Nanobody variants against the glycine cleavage system H protein

A glutamate on a β-strand, with a tyrosine close by, marks the site considered here on the glycine cleavage system H protein of Deinococcus geothermalis. The binder is a 125-residue nanobody. All structures and binding outcomes below are computer predictions, with nothing measured.

Target sequence: MQTPPELKYAPSHEWLAPDGTVGISDFAQDQLGDVVYVELPEVGRVVTAGETVAVVESVKTASDIYAPASGTIVAVNEQLSGSPELVNQSPYTDGWLFRLDVTEESGELMDAEAYAAANG

Starting nanobody: EVQLVESGGGVVQPGGSLRLSCAASGFTISSNSMYWYRQAAGIERELIASIYKGGNTFYVDSVKGRFTISRDNSENTMYLQMNSLRAEDTGLYYCAKRIDGFGLGFASRADYSYWGQGTLVTVSS

The two are predicted to dock like this:
């Protein structure tokens, strides 16, 4: 299980990068199985930490993705419409979901060590 | 109240075709991801096809190229066109809608979906 140390992690398995990029953890993509569809938010949408902003669907399940921070959606990963498997293959790089212009982080974010301990 | 009613099942010979319908009420089909599942005797329900809010579709390998999922938003009805039917396609066919509000880590979509009562498809010579 990979947990890059530069990211912050929500209990619901979203990660947040310093630049506002959001995805799901290596643990979460493994639990989902093969991702077949990603529903992404519209650019410009204002969101509150904890709000549902995306959906990730696999053959096994479909899961709500919660915003790990309050802010405005400034970018989405358009490659996922044609290549949703990037969420499995590269969850921390090419498999990113959306990017926020963050105004306030969730109070529940963990560092990598705490996240790994909670899910190990 | 969410309700899903499947219809169109029946007995058909191998190589034949059927069109299943799923009439929805209590929500708008075009605003939701919708699914077809099937259940053969002694097996858990298995996902076979999906249609998502944006119109994208997904098919498992065993039905890809033979089955087509679609919807008629004016009738709030989803369809499954099944062609080149095989004996292994025999089973109860269900349409399903995801229950919202569940995050990552749920073990099975079947536990967190609204279901219809199913329509029986029998493929036999």
């Amino acid at each position: 299980m990979q947990t890059p140390p530069e990211l912050k992690y929500a209990p619901s398995h979203e990660w947040l990068a310093p630049d506002g990029t959001v995805g799901i953890s290596d643990f979460a993509q493994d639990q989902l199985g093969d991702v077949v569809y990603v529903e992404l938010p519209e650019v410009g949408r204002v969101v509150t930490a904890g709000e549902t902003v995306a959906v990730v669907e696999s053959v096994k399940t479909a899961s709500d993705i919660y915003a790990p921070a309050s802010g405005t959606i400034v970018a989405v990963n358009e490659q996922l419409s044609g290549s949703p498997e990037l969420v499995n293959q590269s969850p921390y790089t090419d498999g990113w979901l959306f990017r926020l212009d963050v105004t306030e982080e969730s109070g529940e974010l963990m560092d990598a060590e705490a996240y790994a301990a909670a899910n190990g | 109240e969410v309700q899903l009613v499947e219809s169109g099942g029946g007995v058909v010979q191998p190589g034949g075709s059927l069109r299943l319908s799923c009439a929805a009420s209590g929500f708008t089909i075009s605003s939701n991801s919708m699914y077809w599942y099937r259940q053969a005797a002694g097996i858990e329900r298995e996902l076979i096809a999906s249609i998502y809010k944006g119109g994208n579709t997904f098919y498992v390998d065993s039905v890809k190229g033979r089955f087509t999922i679609s919807r008629d938003n004016s009738e709030n009805t989803m369809y499954l066109q099944m062609n080149s039917l095989r004996a292994e396609d025999t089973g109860l066919y269900y349409c399903a809608k995801r229950i919202d509000g569940f995050g990552l880590g749920f073990a099975s979509r079947a536990d967190y979906s609204y279901w219809g009562q199913g329509t029986l498809v029998t493929v036999s010579s």

Numbering is sequential along each chain and follows no antibody scheme. The target's glutamate is Glu57 and its tyrosine is Tyr37. Nearby target strands carry the acidic Glu39 and Asp64, while Ile24, Leu32 and Ile65 contribute to a hydrophobic patch. Each variant is built on and compared with the incumbent, meaning the best design so far, and every mutation is in the binder.

1. The variant with histidine in place of Gly103 shows a loss in predicted affinity. In the starting design, this CDR3 glycine hydrogen-bonds through its backbone to the target's Ser63 and Tyr66. The variant cannot be placed reliably on the target, so its contacts are unknown, but a backbone lying this close probably leaves little room for a ring.

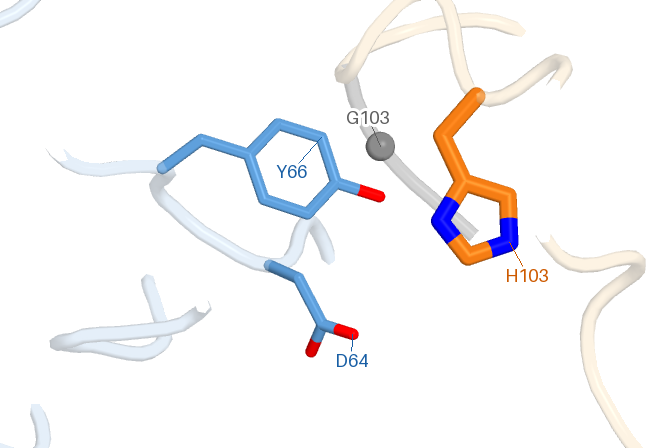
Histidine in place of Gly103 near target Asp64 and Tyr66, with the old residue in gray, the new side chain in orange and target residues in blue. The close-ups each come from a single predicted structure, whose polar contacts are dashed; the text goes by what most predictions agree on, which may be fewer bonds.

2. Tyrosine in place of Arg109 is predicted to destabilize the complex. This CDR3 arginine forms a salt bridge with target Glu57 and hydrogen-bonds to the target backbone at Ser58, Lys60 and Thr61. No trustworthy arrangement emerges for the tyrosine, which, being neutral, could not replace the charge pairing.

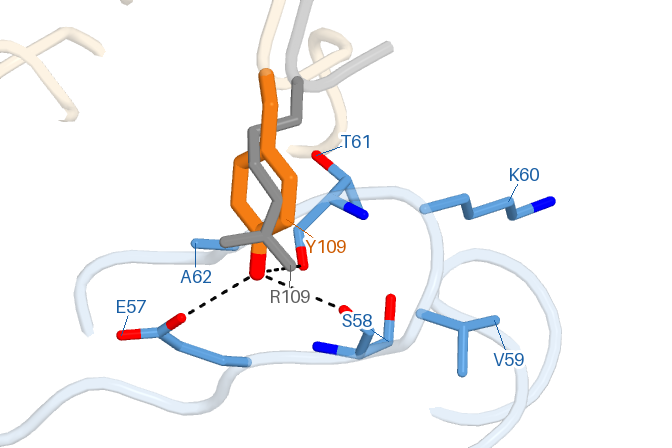
Tyrosine in place of Arg109, beside the target stretch from Glu57 to Ala62.

3. With glutamine in place of Tyr52 and serine in place of Gly101, the binder falls far short of the incumbent in modelled binding. Tyr52 in CDR2 rests against target Tyr37 and Glu57, while the backbone of Gly101 in CDR3 bonds to target Asp64 and Tyr66. The variant's geometry is uncertain, and either mutation could be responsible.

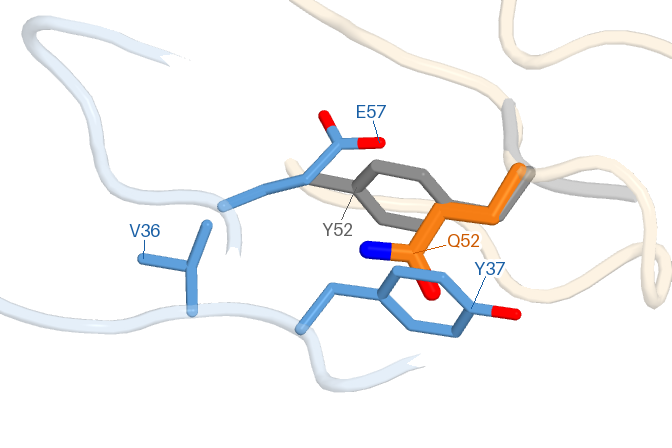
Glutamine in place of Tyr52, overlaid on the earlier design's pose, with target Val36, Tyr37 and Glu57.

4. With isoleucine in place of Tyr52 and tryptophan in place of Ser108, predicted binding is worse. The ring that meets target Tyr37 and Glu57 is gone, and a CDR3 serine that only grazes target Lys60 becomes very bulky. Without a dependable structure, lost packing cannot be told apart from new crowding.

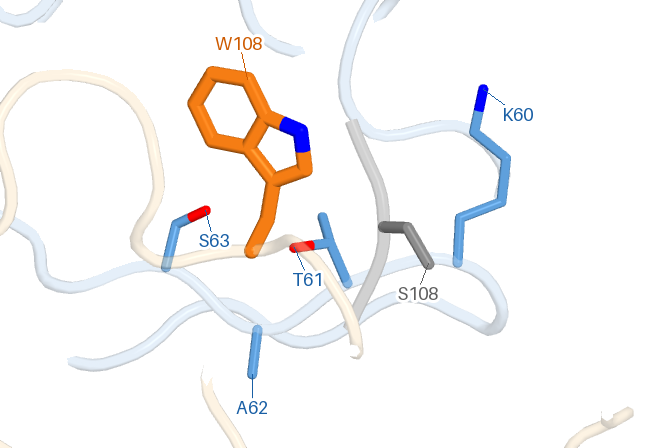
Tryptophan in place of Ser108, overlaid on the earlier design's pose, with target Lys60 to Ser63.

5. One would expect the variant with aspartate in place of Gly54 to bind more tightly than the incumbent. This CDR2 glycine hardly reaches target Tyr37, whereas aspartate hydrogen-bonds to it, a natural pairing of carboxylate and phenol. The new bond seems to outweigh the loss of one between binder Ser33 and target Glu57. This variant becomes the incumbent.

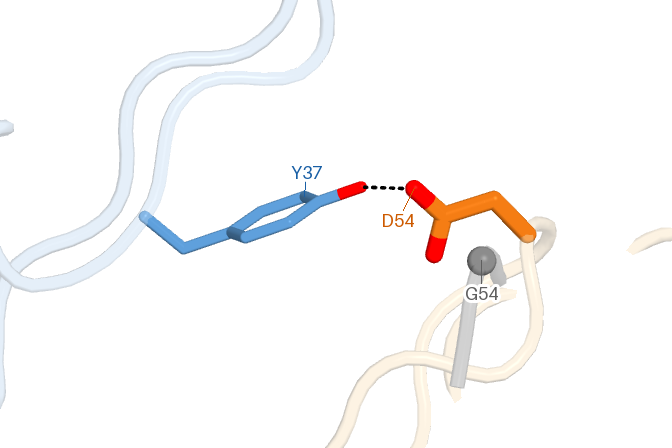
Aspartate in place of Gly54, next to target Tyr37.

6. For lysine in place of Tyr52 together with glutamine in place of Gly105, computed binding is much lower. A flexible, charged chain is probably a poor substitute for a ring against target Tyr37, even with the acidic Glu57 beside it. Gly105 in CDR3 has no lasting target contact, though it could influence loop shape. No reliable complex is available to separate these effects.

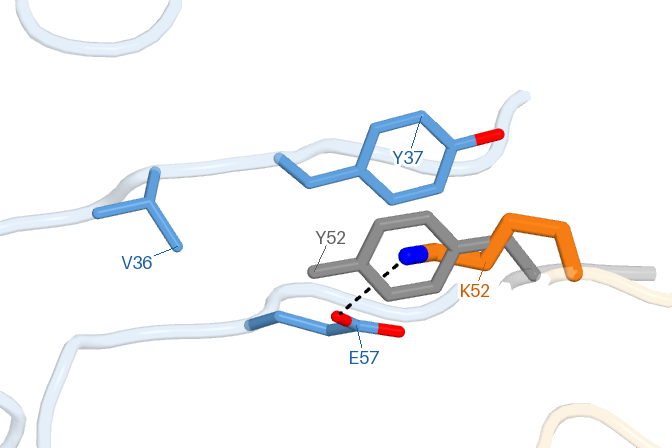
Lysine in place of Tyr52, with target Val36, Tyr37 and Glu57.

7. The variant with lysine in place of Asn56 and valine in place of Phe102 shows a gain in predicted affinity. In CDR2, the asparagine only brushes target Tyr37, but the longer lysine lies against it and hydrogen-bonds to target Ser81. Binder Asp54 now leans on that tyrosine too. In CDR3, valine keeps the backbone-to-backbone bond with target Asp64 and gives up another backbone hydrogen bond to it. The contacts suggest that lysine helps, although neither mutation is tested alone. Both are carried forward.

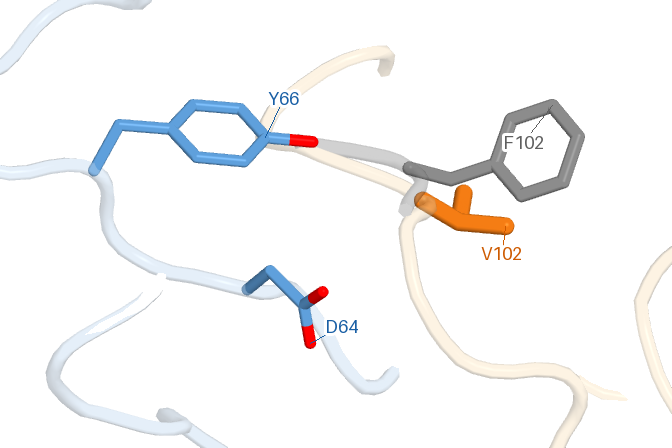
Valine in place of Phe102, with target Asp64 and Tyr66.

8. Serine in place of Tyr52 strongly destabilizes the modelled complex, and here no second mutation shares the blame. Serine keeps a hydroxyl but is presumably too small to cover target Tyr37 and Glu57 as the ring does. That inference rests on the old contacts, since the variant finds no convincing placement.

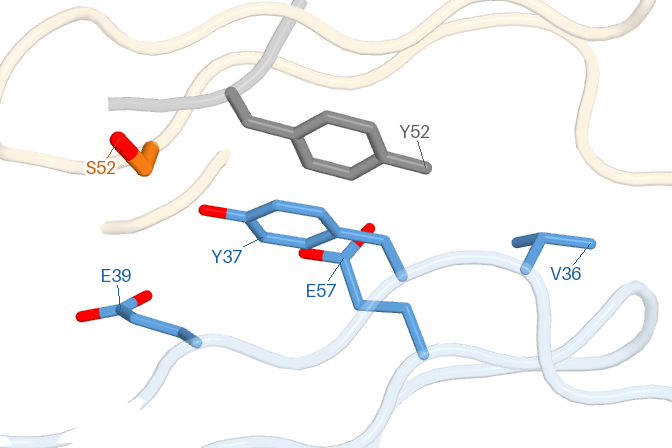
Serine in place of Tyr52, with target Val36, Tyr37, Glu39 and Glu57.

9. Carrying serine in place of Lys53 and glutamate in place of Ala110, the binder underperforms the incumbent in predicted binding. Lys53 in CDR2 lies along target Glu39 and forms a salt bridge with it, while serine scarcely reaches it. Position 110 in CDR3 makes no consistent contact either way, so the lost salt bridge is the likelier cause.

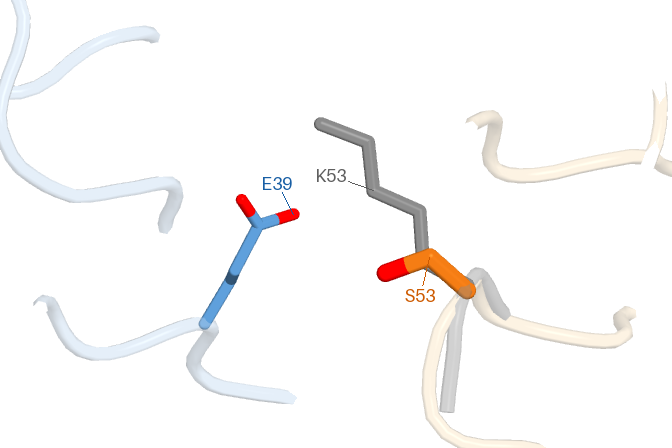
Serine in place of Lys53, near target Glu39.

10. With isoleucine in place of Tyr52 and asparagine in place of Asp100, computed binding is far worse. Asp100 in CDR3 only skims target Asp64, which casts more suspicion on losing the tyrosine's packing against target Tyr37 and Glu57. A branched aliphatic chain may imitate a flat ring poorly, but the mutations come together and the resulting structure is unresolved.

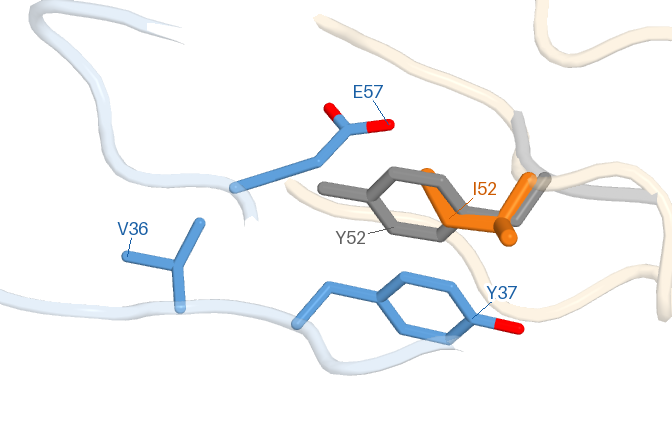
Isoleucine in place of Tyr52, overlaid on the earlier design's pose, with target Val36, Tyr37 and Glu57.

11. Glycine in place of Lys53 is expected to make the nanobody bind more weakly. The salt bridge and packing with target Glu39 both disappear, and a new hydrogen bond from binder Arg109 to the backbone of target Thr61 does not make up for them. Together with the serine variant, this suggests that position 53 benefits from a long, positive side chain.

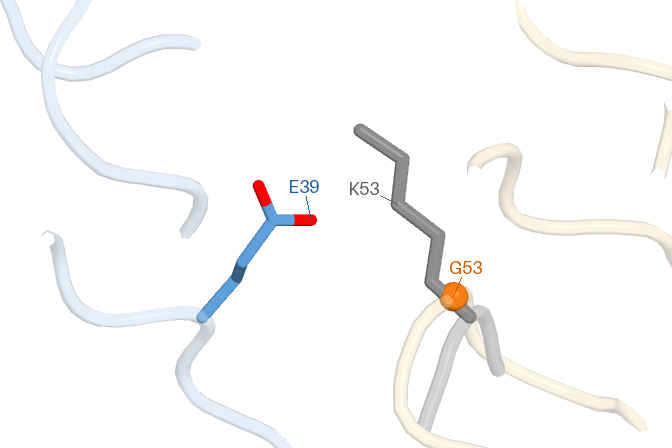
Glycine in place of Lys53, near target Glu39.

12. For glutamate in place of both Asp100 and Ala110, predicted binding is higher. Glu100 stays at the fringe of target Asp64, as the aspartate does, and Glu110 has no persistent partner on the target. The contacts do not explain the gain, and neither CDR3 mutation can be credited alone. Both join the incumbent.

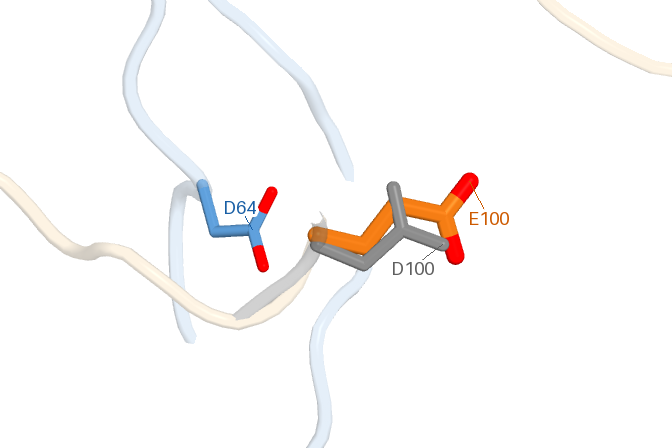
Glutamate in place of Asp100, near target Asp64.

13. The variant with serine in place of Tyr35 and methionine in place of Arg109 shows a large loss in predicted affinity. Tyr35 in CDR1 hydrogen-bonds to and presses against target Glu57, and serine does neither. Methionine keeps the backbone bond to target Lys60 and touches Thr61 and Ala62, but loses the salt bridge and the bonds to the target backbone at Ser58 and Val59. Binder Ser33 regains its bond to Glu57, apparently poor compensation for the partners that glutamate has lost.

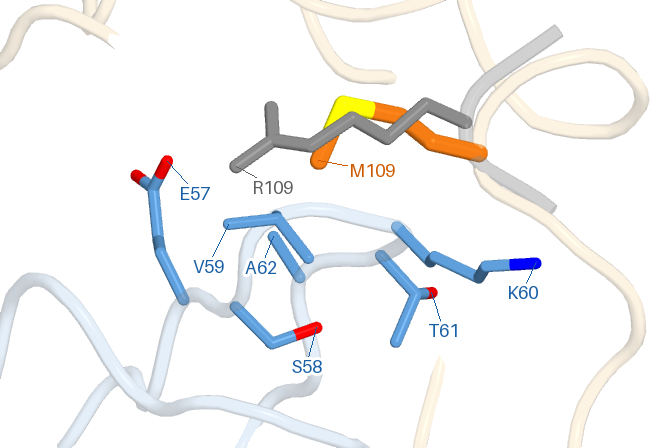
Methionine in place of Arg109, beside target Glu57 to Ala62.

14. Glycine in place of Val102 destabilizes the predicted complex. It keeps the backbone pairing with target Asp64 and even recovers the additional backbone hydrogen bond seen with phenylalanine, so the contacts do not account for the loss. One possibility is that glycine loosens CDR3, whereas β-branched valine favors an extended backbone suited to pairing with a strand.

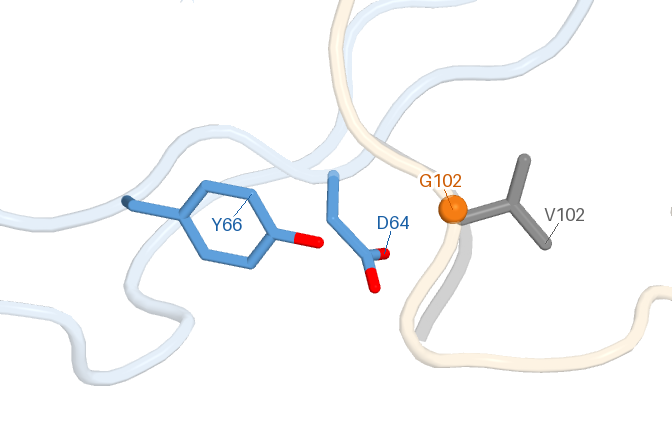
Glycine in place of Val102, with target Asp64 and Tyr66.

15. With histidine in place of Tyr52, the binder trails the incumbent by a wide margin in modelled binding. Histidine still sits against target Tyr37 but no longer against Glu57. Aromatic character alone therefore seems insufficient, and the position probably needs a ring large enough to span both target residues.

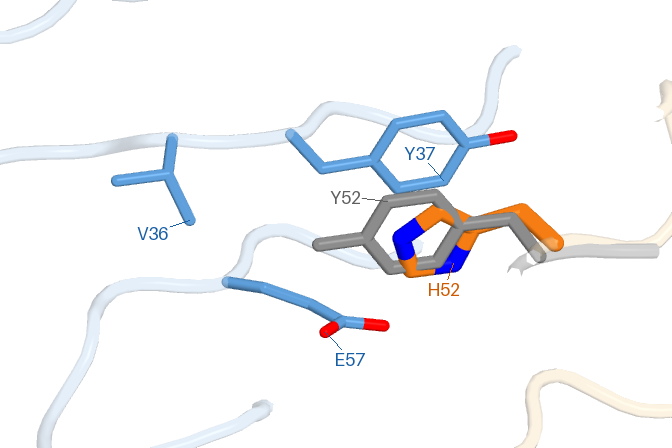
Histidine in place of Tyr52, with target Val36, Tyr37 and Glu57.

16. With isoleucine in place of Arg109, predicted binding is worse. Isoleucine retains the backbone bond to target Lys60 and nestles against Lys60, Thr61 and Ala62, but loses the salt bridge to Glu57 and the bonds to Ser58 and Val59. The interface rearranges: binder Arg98 moves its salt bridge from target Asp64 to Glu57, binder Ser33 also bonds to Glu57, and binder Ala107 pairs backbones with target Ala62. Meanwhile, binder Tyr35 loses its packing against Glu57 and binder Gly101 its bond to target Tyr66. Covering for the arginine appears to cost contacts elsewhere.

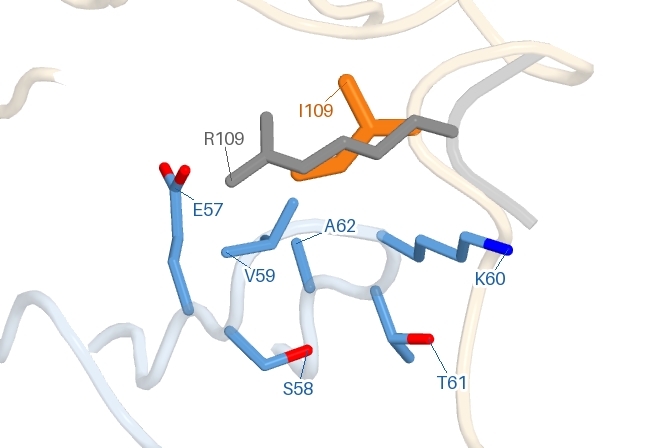
Isoleucine in place of Arg109, beside target Glu57 to Ala62.

17. One would expect the variant with leucine in place of Ile29 and asparagine in place of Ser31 to bind about as tightly as the incumbent. Neither CDR1 position engages the target consistently, before or after. Binder Leu104 loses contact with target Ser12, and binder Phe106 with target Ala28, at no evident cost. The incumbent stays.

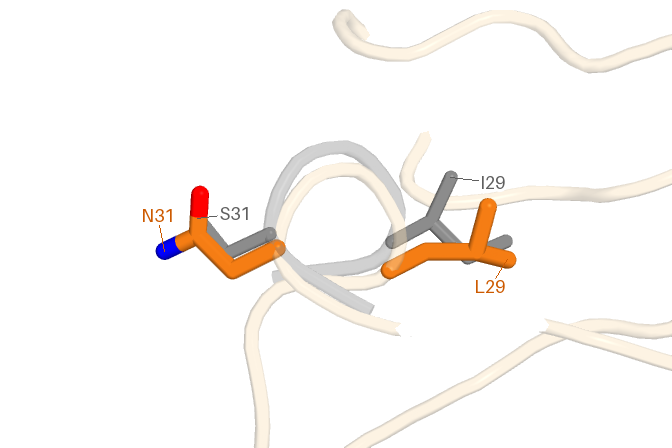
Leucine in place of Ile29 and asparagine in place of Ser31, with no target residue close enough to draw.

The best design overall is variant 12, which carries Asp54, Lys56, Glu100, Val102 and Glu110. It is predicted to bind far better than the starting nanobody, with moderate confidence in its modelled interface.

Final nanobody: EVQLVESGGGVVQPGGSLRLSCAASGFTISSNSMYWYRQAAGIERELIASIYKDGKTFYVDSVKGRFTISRDNSENTMYLQMNSLRAEDTGLYYCAKRIEGVGLGFASREDYSYWGQGTLVTVSS

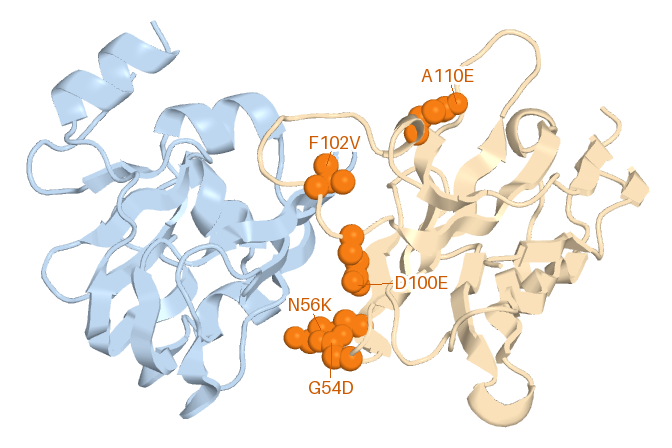
The whole final complex, with the target in pale blue, the binder in pale orange and side chains that differ from the start as orange spheres.

The predictions favor a binder that surrounds target Glu57, with arginine at 109 for the salt bridge, tyrosine at 52 to span Glu57 and Tyr37, and probably tyrosine at 35 for a hydrogen bond. In CDR2 they also favor lysine at 53 facing target Glu39, and an acceptor such as aspartate at 54 facing target Tyr37. Binder Lys56, Glu100 and Glu110 are supported only as members of paired mutations.

Along target Asp64 and Tyr66, CDR3 works largely through its backbone, and the preferred design has valine at 102 between glycines at 101 and 103, with binder Arg98 pairing with Asp64. Binder Leu104 and Phe106 cover the hydrophobic patch around target Leu32, and framework Leu47 and Phe58 meet target Val59, although these hydrophobic residues and Arg98 are never varied. The changes to avoid, on these predictions, are replacing binder Tyr52, removing the positive charge at 53 or 109, putting glycine at 102 and adding bulk at 103.